# Reading an antibody interface on a bacterial DUF4242 protein

The binder, an antibody Fv, covers a surface formed mainly by helices and neighbouring loops of a bacterial DUF4242 domain-containing protein. Isoleucine, methionine and proline make up a hydrophobic part of this surface, while lysine, glutamate and histidine make up a polar part.

Target sequence: MPTFMIVRDIPGASAMTEEQASQTVAMSEGTLTAMRGEGKDIAQERSFVVGDNIFCVYNASSAELIHEHSKRTGIPLTSVREVAGEIQHDTSGY

Starting design: VH: QVQLQQPGAELVRPGASVKLSCKASGYTFTNYNMNWFKQRPDQGLEWIGRILIALNYVHYNQKFKDKAILTVDRSSSTAYMQLSSLTSEDSAVYYCTRMDLADSDVELEDYWGQGTSVTVSS VL: DVVMTQTPLSLPVSLGDQASISCRSSQTLLDEYGDEDLHWYLQKPGQSPKLLIYKASERESGVPDRFSGSGSGTDFTLKISRVEAEDLGVYFCSQYDITSATFGGGTKLEIK

Folding the sequences together gives this model.
């Protein structure tokens, strides 16, 4: 299943309280759960809050599902790009 | 049932501020957005802004960014709009609304409060 | 910003007439998924707006089939095949997305 890198520009993202972050997760995952119940292949893998941005890694059968999730939730979507691959260093000697 | 409850009327003096409420029920408040609109008989509907409640993310119409402040109280599932420095141009009906954003696979749902009539009089 | 222009501003009719209302946007409302993000609302006196048509042509649940929407890009039309008394009021076209919402100026459907 393809992997997508998502950028969301959200002023104040790094200032979210634990409660706000938990409610954001519940809102976003609630929509993803509904989409999966409709037979759509989409899941959040991980997300990183960096400054005024949230960077998300999703697995989905198409980029259209990523756009649908953002449209249904209202969460800003700045860009969606398919991940071409992963580059991994060996740091086991460190 | 989704309901958005607004007080029916507010009478205020020029130069004052007013804080309008919108009590939500029948759904998980933090899972959705809240929009506010201004309606005068001669100007149709003007969008003031939208708050995405979980993220506390507010997008304002630039026309209203110095007039309106959108906030929420999550514990009471209530959205608020504070209007400042009121003039007769602020006399209008103000609606809160949950406008679900549509896509091709989902029927559009939106829900409107009944509106609060604000009268600014000297 | 998207500007929405409705014509006519007032549409006097007799009950049973056909009615046609136009909406023009300042930019295309066709999104990247092929959806026309144009919606139609009816506001009856003393009431909040109610959604009738979404995505240019899809009727909301409970809306009679005498209402139909059509159009694409920047030009859209709402038609009422046989006007009934319950259809009277002000019709708005609208668009909205994550960052904004815009309503047209309205068309008042009223008895001659």
């Amino acid at each position: 299943m393809p992997t997508f890198m998502i950028v969301r520009d959200i002023p104040g993202a790094s200032a979210m309280t634990e409660e706000q972050a938990s409610q954001t997760v519940a809102m976003s995952e609630g929509t993803l759960t509904a989409m999966r119940g409709e037979g759509k292949d989409i899941a959040q893998e991980r997300s990183f809050v960096v400054g005024d941005n949230i960077f998300c890694v999703y697995n989905a059968s198409s980029a259209e599902l990523i756009h649908e999730h953002s449209k249904r939730t209202g969460i800003p979507l700045t860009s969606v790009r398919e991940v071409a691959g992963e580059i991994q260093h060996d740091t086991s000697g460190y | 049932q989704v309901q958005l409850q607004q007080p029916g009327a507010e009478l205020v003096r020029p130069g004052a501020s007013v804080k309008l409420s919108c009590k939500a029920s029948g759904y998980t408040f933090t899972n959705y957005n809240m929009n506010w609109f201004k309606q005068r008989p001669d100007q149709g509907l003007e969008w003031i802004g939208r708050i995405l409640i979980a993220l506390n993310y507010v997008h304002y119409n630039q026309k209203f960014k110095d007039k309106a402040i959108l906030t929420v109280d999550r514990s009471s599932s209530t959205a608020y709009m504070q209007l400042s420095s009121l003039t007769s141009e602020d006399s209008a009906v103000y609606y809160c609304t949950r406008m679900d954003l549509a896509d091709s696979d989902v029927e559009l749902e939106d829900y409107w409060g009944q509106g609060t009539s604000v009268t600014v009089s000297s | 910003d998207v500007v929405m222009t409705q014509t006519p501003l007032s549409l006097p009719v007799s009950l049973g007439d056909q009615a046609s209302i136009s909406c023009r946007s300042s930019q295309t409302l066709l999104d990247e998924y092929g959806d026309e993000d144009l919606h139609w609302y009816l506001q009856k006196p003393g009431q909040s707006p109610k959604l009738l048509i979404y995505k240019a042509s899809e009727r909301e649940s409970g809306v009679p089939d005498r209402f139909s929407g059509s159009g694409s890009g920047t030009d859209f039309t709402l038609k009422i095949s046989r006007v009934e008394a319950e259809d009277l009021g002000v019709y708005f076209c609208s668009q909205y997305d994550i960052t904004s919402a815009t309503f047209g100026g309205g068309t008042k459907l009223e008895i001659k």

Numbering runs sequentially along each chain, not by an antibody convention. Every structure and binding effect here is computed rather than measured. Each step tests one mutation against the working design, the best so far.

## 1. Heavy-chain Leu52

Phenylalanine goes in place of heavy-chain Leu52, a CDR-H2 residue resting on the target's Met27 and Ile75. The variant ranks far worse, and leucine stays. No reliable binding pose emerges, so there are no new contacts to inspect. The rigid ring may be too bulky for the space.

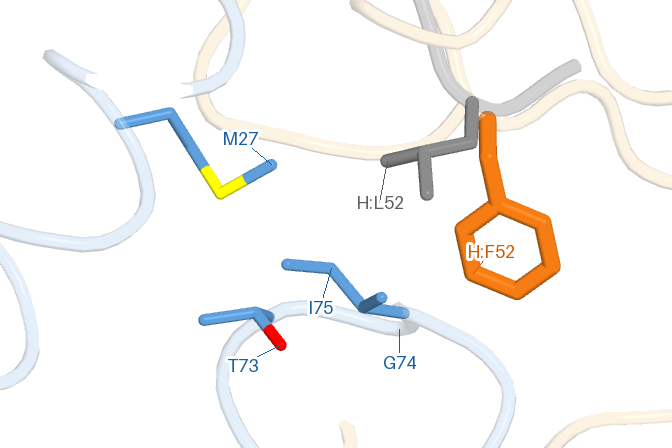
Phenylalanine in place of heavy-chain Leu52 near target Met27 and Ile75, with the old side chain gray, the new one orange and target residues blue. In every panel, a dashed line is a polar contact in that particular model; the description keeps to bonds found in a majority of the models.

## 2. Light-chain Ile98

In CDR-L3, light-chain Ile98 lies against target Gly74. With phenylalanine in its place, the design ranks about level and is set aside. The ring only grazes target Lys71 and Gly74, so its extra surface probably goes unused.

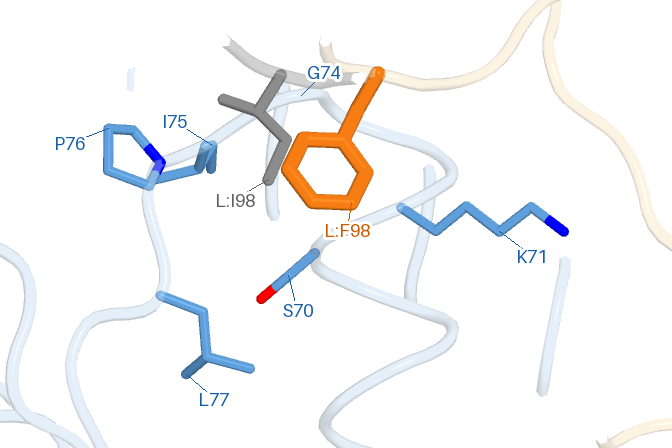
Phenylalanine in place of light-chain Ile98, with target Ser70, Lys71 and Gly74 to Leu77.

## 3. Light-chain Tyr33

This step puts leucine in place of light-chain Tyr33, which reaches from CDR-L1 to touch and hydrogen-bond with target His67. The mutation is predicted to strengthen binding and joins the working design.

Leucine gives up the hydrogen bond but settles along the target helix at Glu64, His67 and Glu68. Even charged residues have carbon stems that a hydrophobic side chain can cover. Heavy-chain Asp103 also loses contact with the like-charged target Glu68, although heavy-chain Asp105 now approaches target Glu38. A better fit to the helix is a plausible explanation.

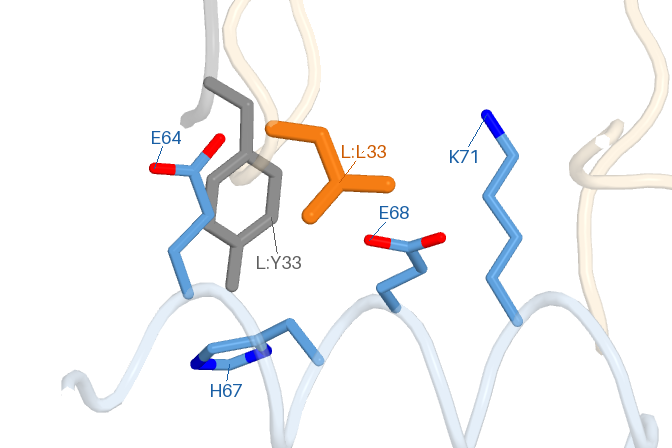
Leucine in place of light-chain Tyr33, with target Glu64, His67, Glu68 and Lys71.

## 4. Light-chain Asp37

Light-chain Asp37, in CDR-L1, forms a salt bridge with target Lys71. Glutamate in its place leaves the ranking essentially unchanged, so aspartate remains. The longer acid makes the same bridge, suggesting that the flexible lysine accommodates either length.

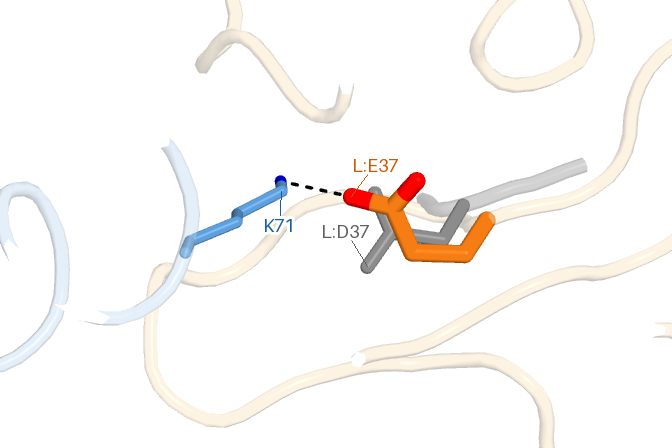
Glutamate in place of light-chain Asp37, with target Lys71.

## 5. Light-chain Ile98

Next comes tryptophan in place of light-chain Ile98, which now touches target Ser70, Lys71 and Gly74. The calculation has no clear preference, and isoleucine is retained. Tryptophan keeps target Gly74 but trades the helix contacts for Pro76 and Leu77 in the loop. Together with the phenylalanine result, this suggests room for bulk but little reward for it.

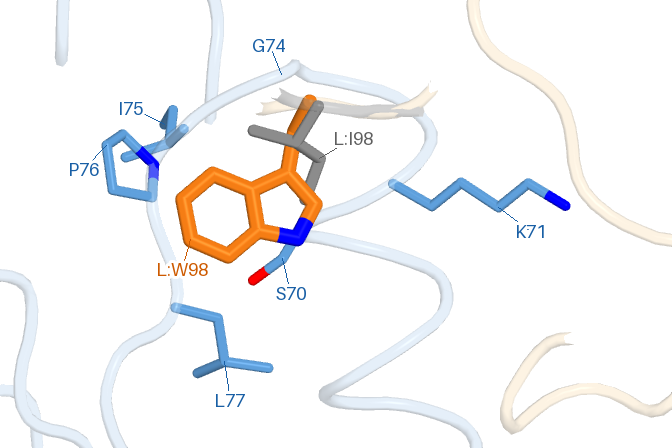
Tryptophan in place of light-chain Ile98, with target Ser70, Lys71 and Gly74 to Leu77.

## 6. Heavy-chain Leu55

Arginine is tried in place of heavy-chain Leu55, a CDR-H2 residue nestled against target Ile10 and Thr24. It is strongly disfavored by the calculation and is dropped. The complex has no dependable pose. A likely cause is the cost of stripping water from a charged group in largely hydrophobic surroundings.

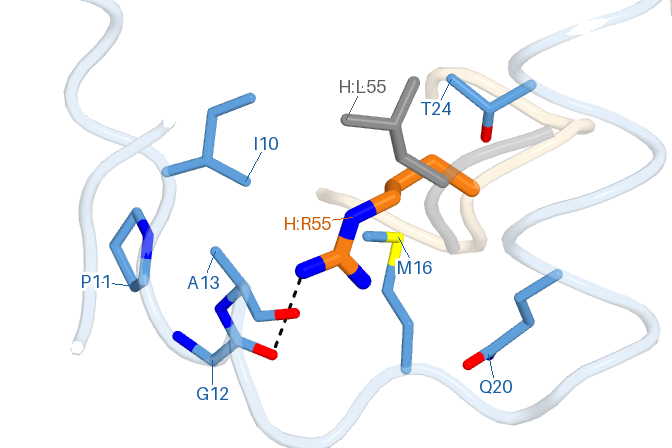
Arginine in place of heavy-chain Leu55, with target residues including Ile10, Met16, Gln20 and Thr24.

## 7. Heavy-chain Ala102

Heavy-chain Ala102 sits in CDR-H3 against target Lys71 and Arg72. Leucine in its place scores about even with the working design and is not adopted. A hydrogen bond involving the backbone links it to target Lys71, but the larger side chain apparently finds nothing useful to fill.

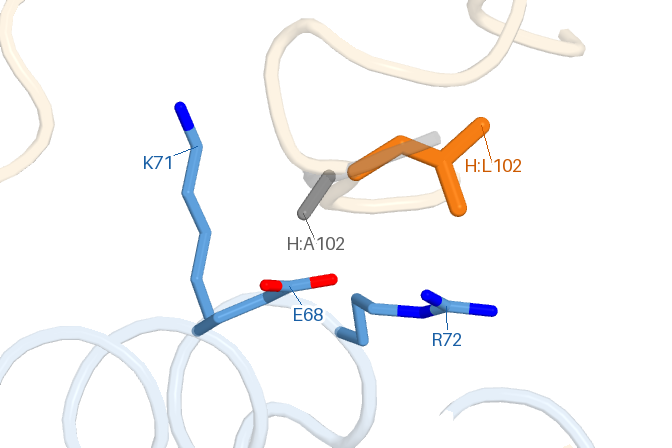
Leucine in place of heavy-chain Ala102, with target Glu68, Lys71 and Arg72.

## 8. Heavy-chain Leu55

Methionine is tried in place of heavy-chain Leu55, which still rests on target Ile10 and Thr24. This variant outperforms the working design in silico and replaces it.

Methionine keeps those contacts and extends to target Met16 and Ile75. Nearby, heavy-chain Asn56 meets target Gln20, and heavy-chain Tyr57 regains target Pro76. Arginine is also long and flexible, so reach alone seems insufficient: the advantage probably comes from reaching into the patch without bringing a charge.

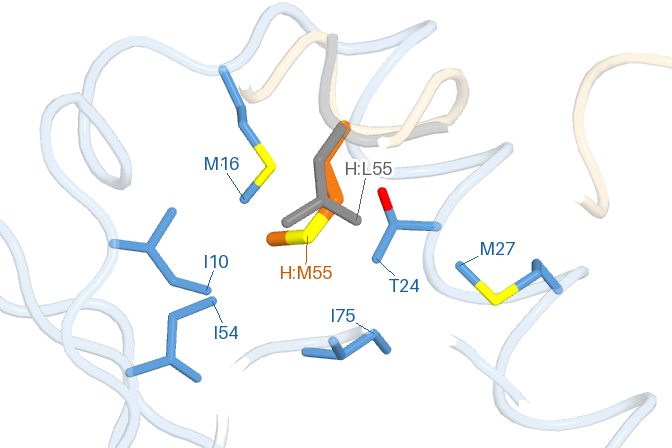
Methionine in place of heavy-chain Leu55, with target residues including Ile10, Met16, Thr24 and Ile75.

## 9. Light-chain Asp37

Lysine in place of light-chain Asp37 reverses the charge of a residue salt-bridged to target Lys71. The ranking hardly moves, and aspartate is kept. The bridge is gone, and the new side chain only brushes target Lys71. Since both glutamate and lysine are tolerated, this bridge probably contributes little, perhaps because light-chain Asp31 also pairs with the target lysine.

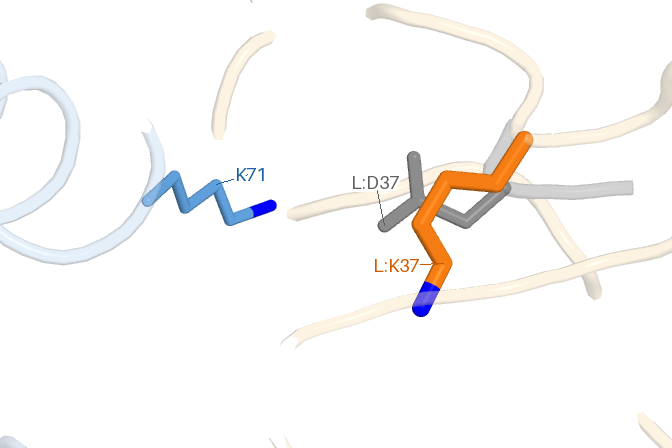
Lysine in place of light-chain Asp37, with target Lys71.

## 10. Heavy-chain Leu52

Here aspartate goes in place of heavy-chain Leu52, whose current partner is target Ile75. The design scores far below the working design and is discarded. Aspartate loses that partner and makes only glancing contact with target Gly74. Read alongside step 1, this suggests that the position needs both hydrophobic character and a leucine-like size.

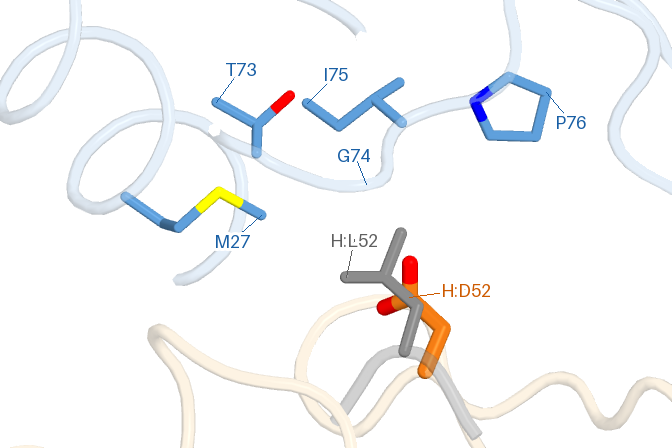
Aspartate in place of heavy-chain Leu52, with target Met27 and Thr73 to Pro76.

## 11. Heavy-chain Ala54

Heavy-chain Ala54, in CDR-H2, lies against the target helix at Gln23 and Thr24. Arginine in its place is predicted to weaken binding greatly, so alanine stays.

Arginine lies against target Met27 instead, and its neighbours suffer: heavy-chain Thr30 loses target Gln23, heavy-chain Leu52 loses target Ile75, and heavy-chain Met55 swaps target Met16 for Met27. The large, charged side chain probably displaces a closely seated loop.

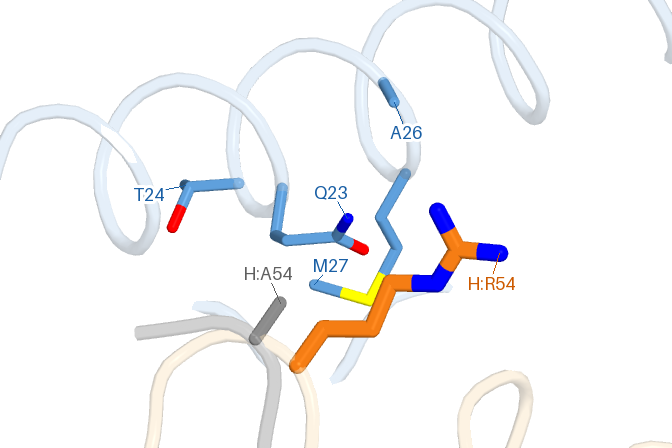
Arginine in place of heavy-chain Ala54, with target Gln23, Thr24, Ala26 and Met27.

## 12. Heavy-chain Val106

This mutation places lysine in CDR-H3, in place of heavy-chain Val106, which has no persistent contact with the target. The result ranks better and becomes the working design.

Lysine makes no lasting contact either, and heavy-chain Met55 loses touch with target Ile75, so the contacts do not explain the gain. A positive charge might help balance this acid-rich loop, but that is conjecture.

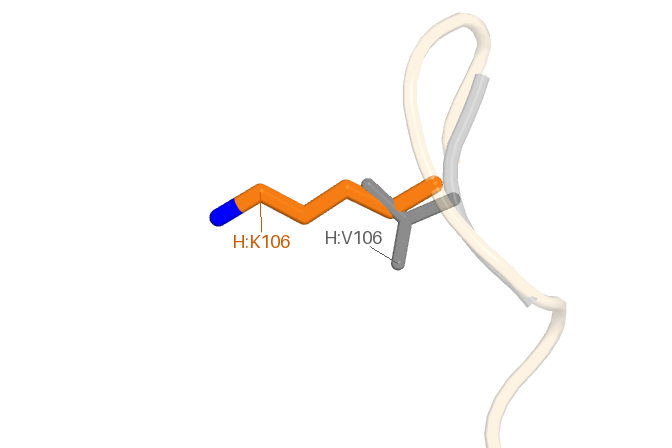
Lysine in place of heavy-chain Val106, with no target residue near enough to draw.

## 13. Heavy-chain Asn33

From CDR-H1, heavy-chain Asn33 hydrogen-bonds to the backbone of target Thr73. Phenylalanine in its place underperforms in silico and is not kept. The ring leans on target Gly74 but cannot supply that bond, and the added packing apparently fails to compensate.

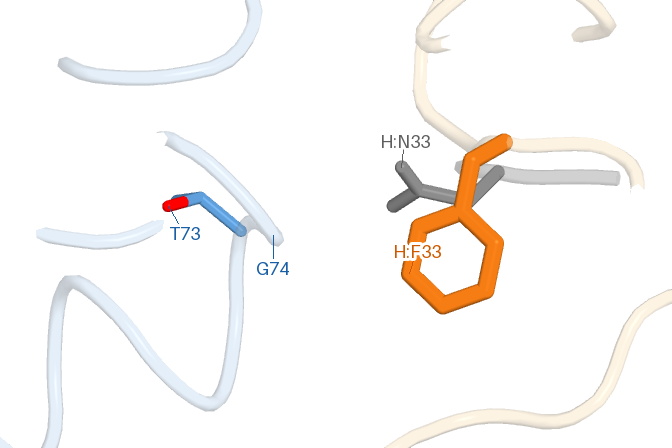
Phenylalanine in place of heavy-chain Asn33, with target Thr73 and Gly74.

## 14. Light-chain Asp97

Asparagine goes in place of light-chain Asp97, a CDR-L3 residue without a regular target partner. The two designs rank alike, and the working design stands. Asparagine also stays clear of the target, so the charge here seems to matter little.

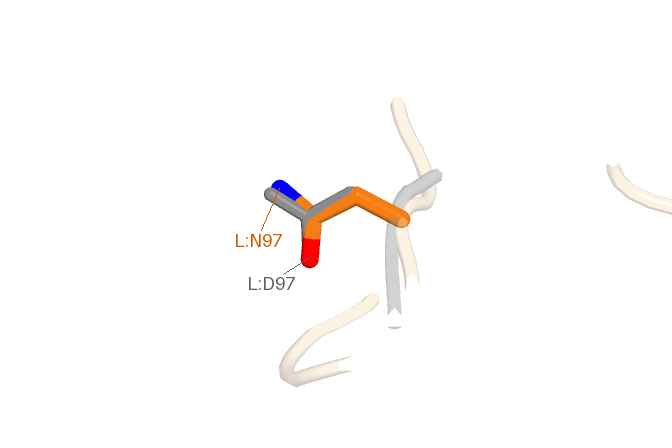
Asparagine in place of light-chain Asp97, with no target residue near enough to draw.

## 15. Heavy-chain Ala102

Proline is tried in place of heavy-chain Ala102, which now touches target Lys71. The calculation disfavors it, and alanine remains.

Proline preserves that contact, but others shift: heavy-chain Met55 trades target Met16 for Ile75, heavy-chain Asn56 loses target Gln20, and light-chain Leu33 loses target Lys71. Because leucine is tolerated here, size is an unlikely cause. Proline restricts the backbone and lacks an amide hydrogen, which may alter how CDR-H3 sits.

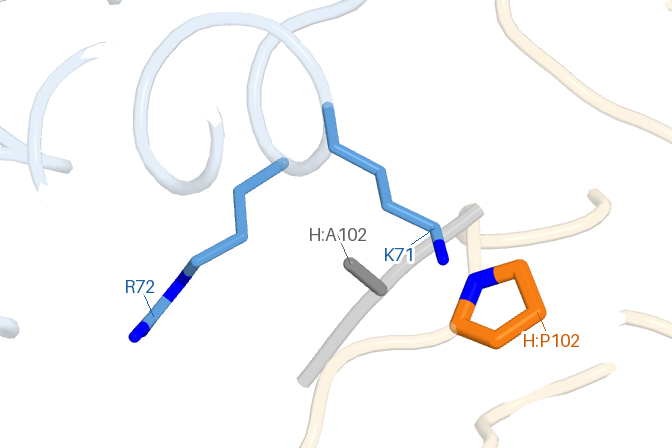
Proline in place of heavy-chain Ala102, with target Lys71 and Arg72.

## The resulting design

The best design overall is the one from step 12. It carries leucine in place of light-chain Tyr33, methionine in place of heavy-chain Leu55 and lysine in place of heavy-chain Val106. It ranks far better than the starting design, and its interface is predicted with confidence.

Final design: VH: QVQLQQPGAELVRPGASVKLSCKASGYTFTNYNMNWFKQRPDQGLEWIGRILIAMNYVHYNQKFKDKAILTVDRSSSTAYMQLSSLTSEDSAVYYCTRMDLADSDKELEDYWGQGTSVTVSS VL: DVVMTQTPLSLPVSLGDQASISCRSSQTLLDELGDEDLHWYLQKPGQSPKLLIYKASERESGVPDRFSGSGSGTDFTLKISRVEAEDLGVYFCSQYDITSATFGGGTKLEIK

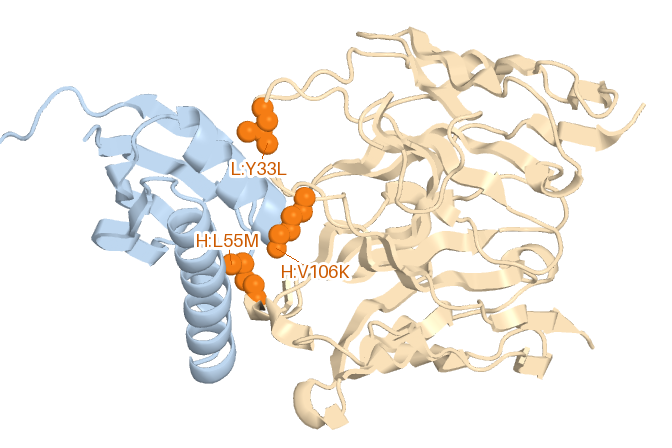
The whole final complex, with the target pale blue, the binder pale orange and side chains that differ from the start as orange spheres.

## What this target wants from a binder

The predictions favor a close, uncharged fit between CDR-H2 and the target's hydrophobic patch. That means heavy-chain Leu52 on target Ile75, a small heavy-chain Ala54 against target Gln23 and Met27, and a flexible heavy-chain Met55 reaching target Ile10, Met16 and Thr24. Heavy-chain Tyr57, never varied, covers target Ile10, Pro11 and Pro76.

On the polar side, they favor aliphatic light-chain Leu33 along the target helix from Glu64 to Lys71, and heavy-chain Asn33 hydrogen-bonding to the backbone of target Thr73. Heavy-chain Lys106 is also preferred, for reasons that remain unclear. Light-chain positions 37, 97 and 98 tolerate the changes tried without benefiting.

The predictions advise against charge at heavy-chain positions 52, 54 and 55, at least as tested, against phenylalanine at heavy-chain positions 33 and 52, and against proline at heavy-chain position 102.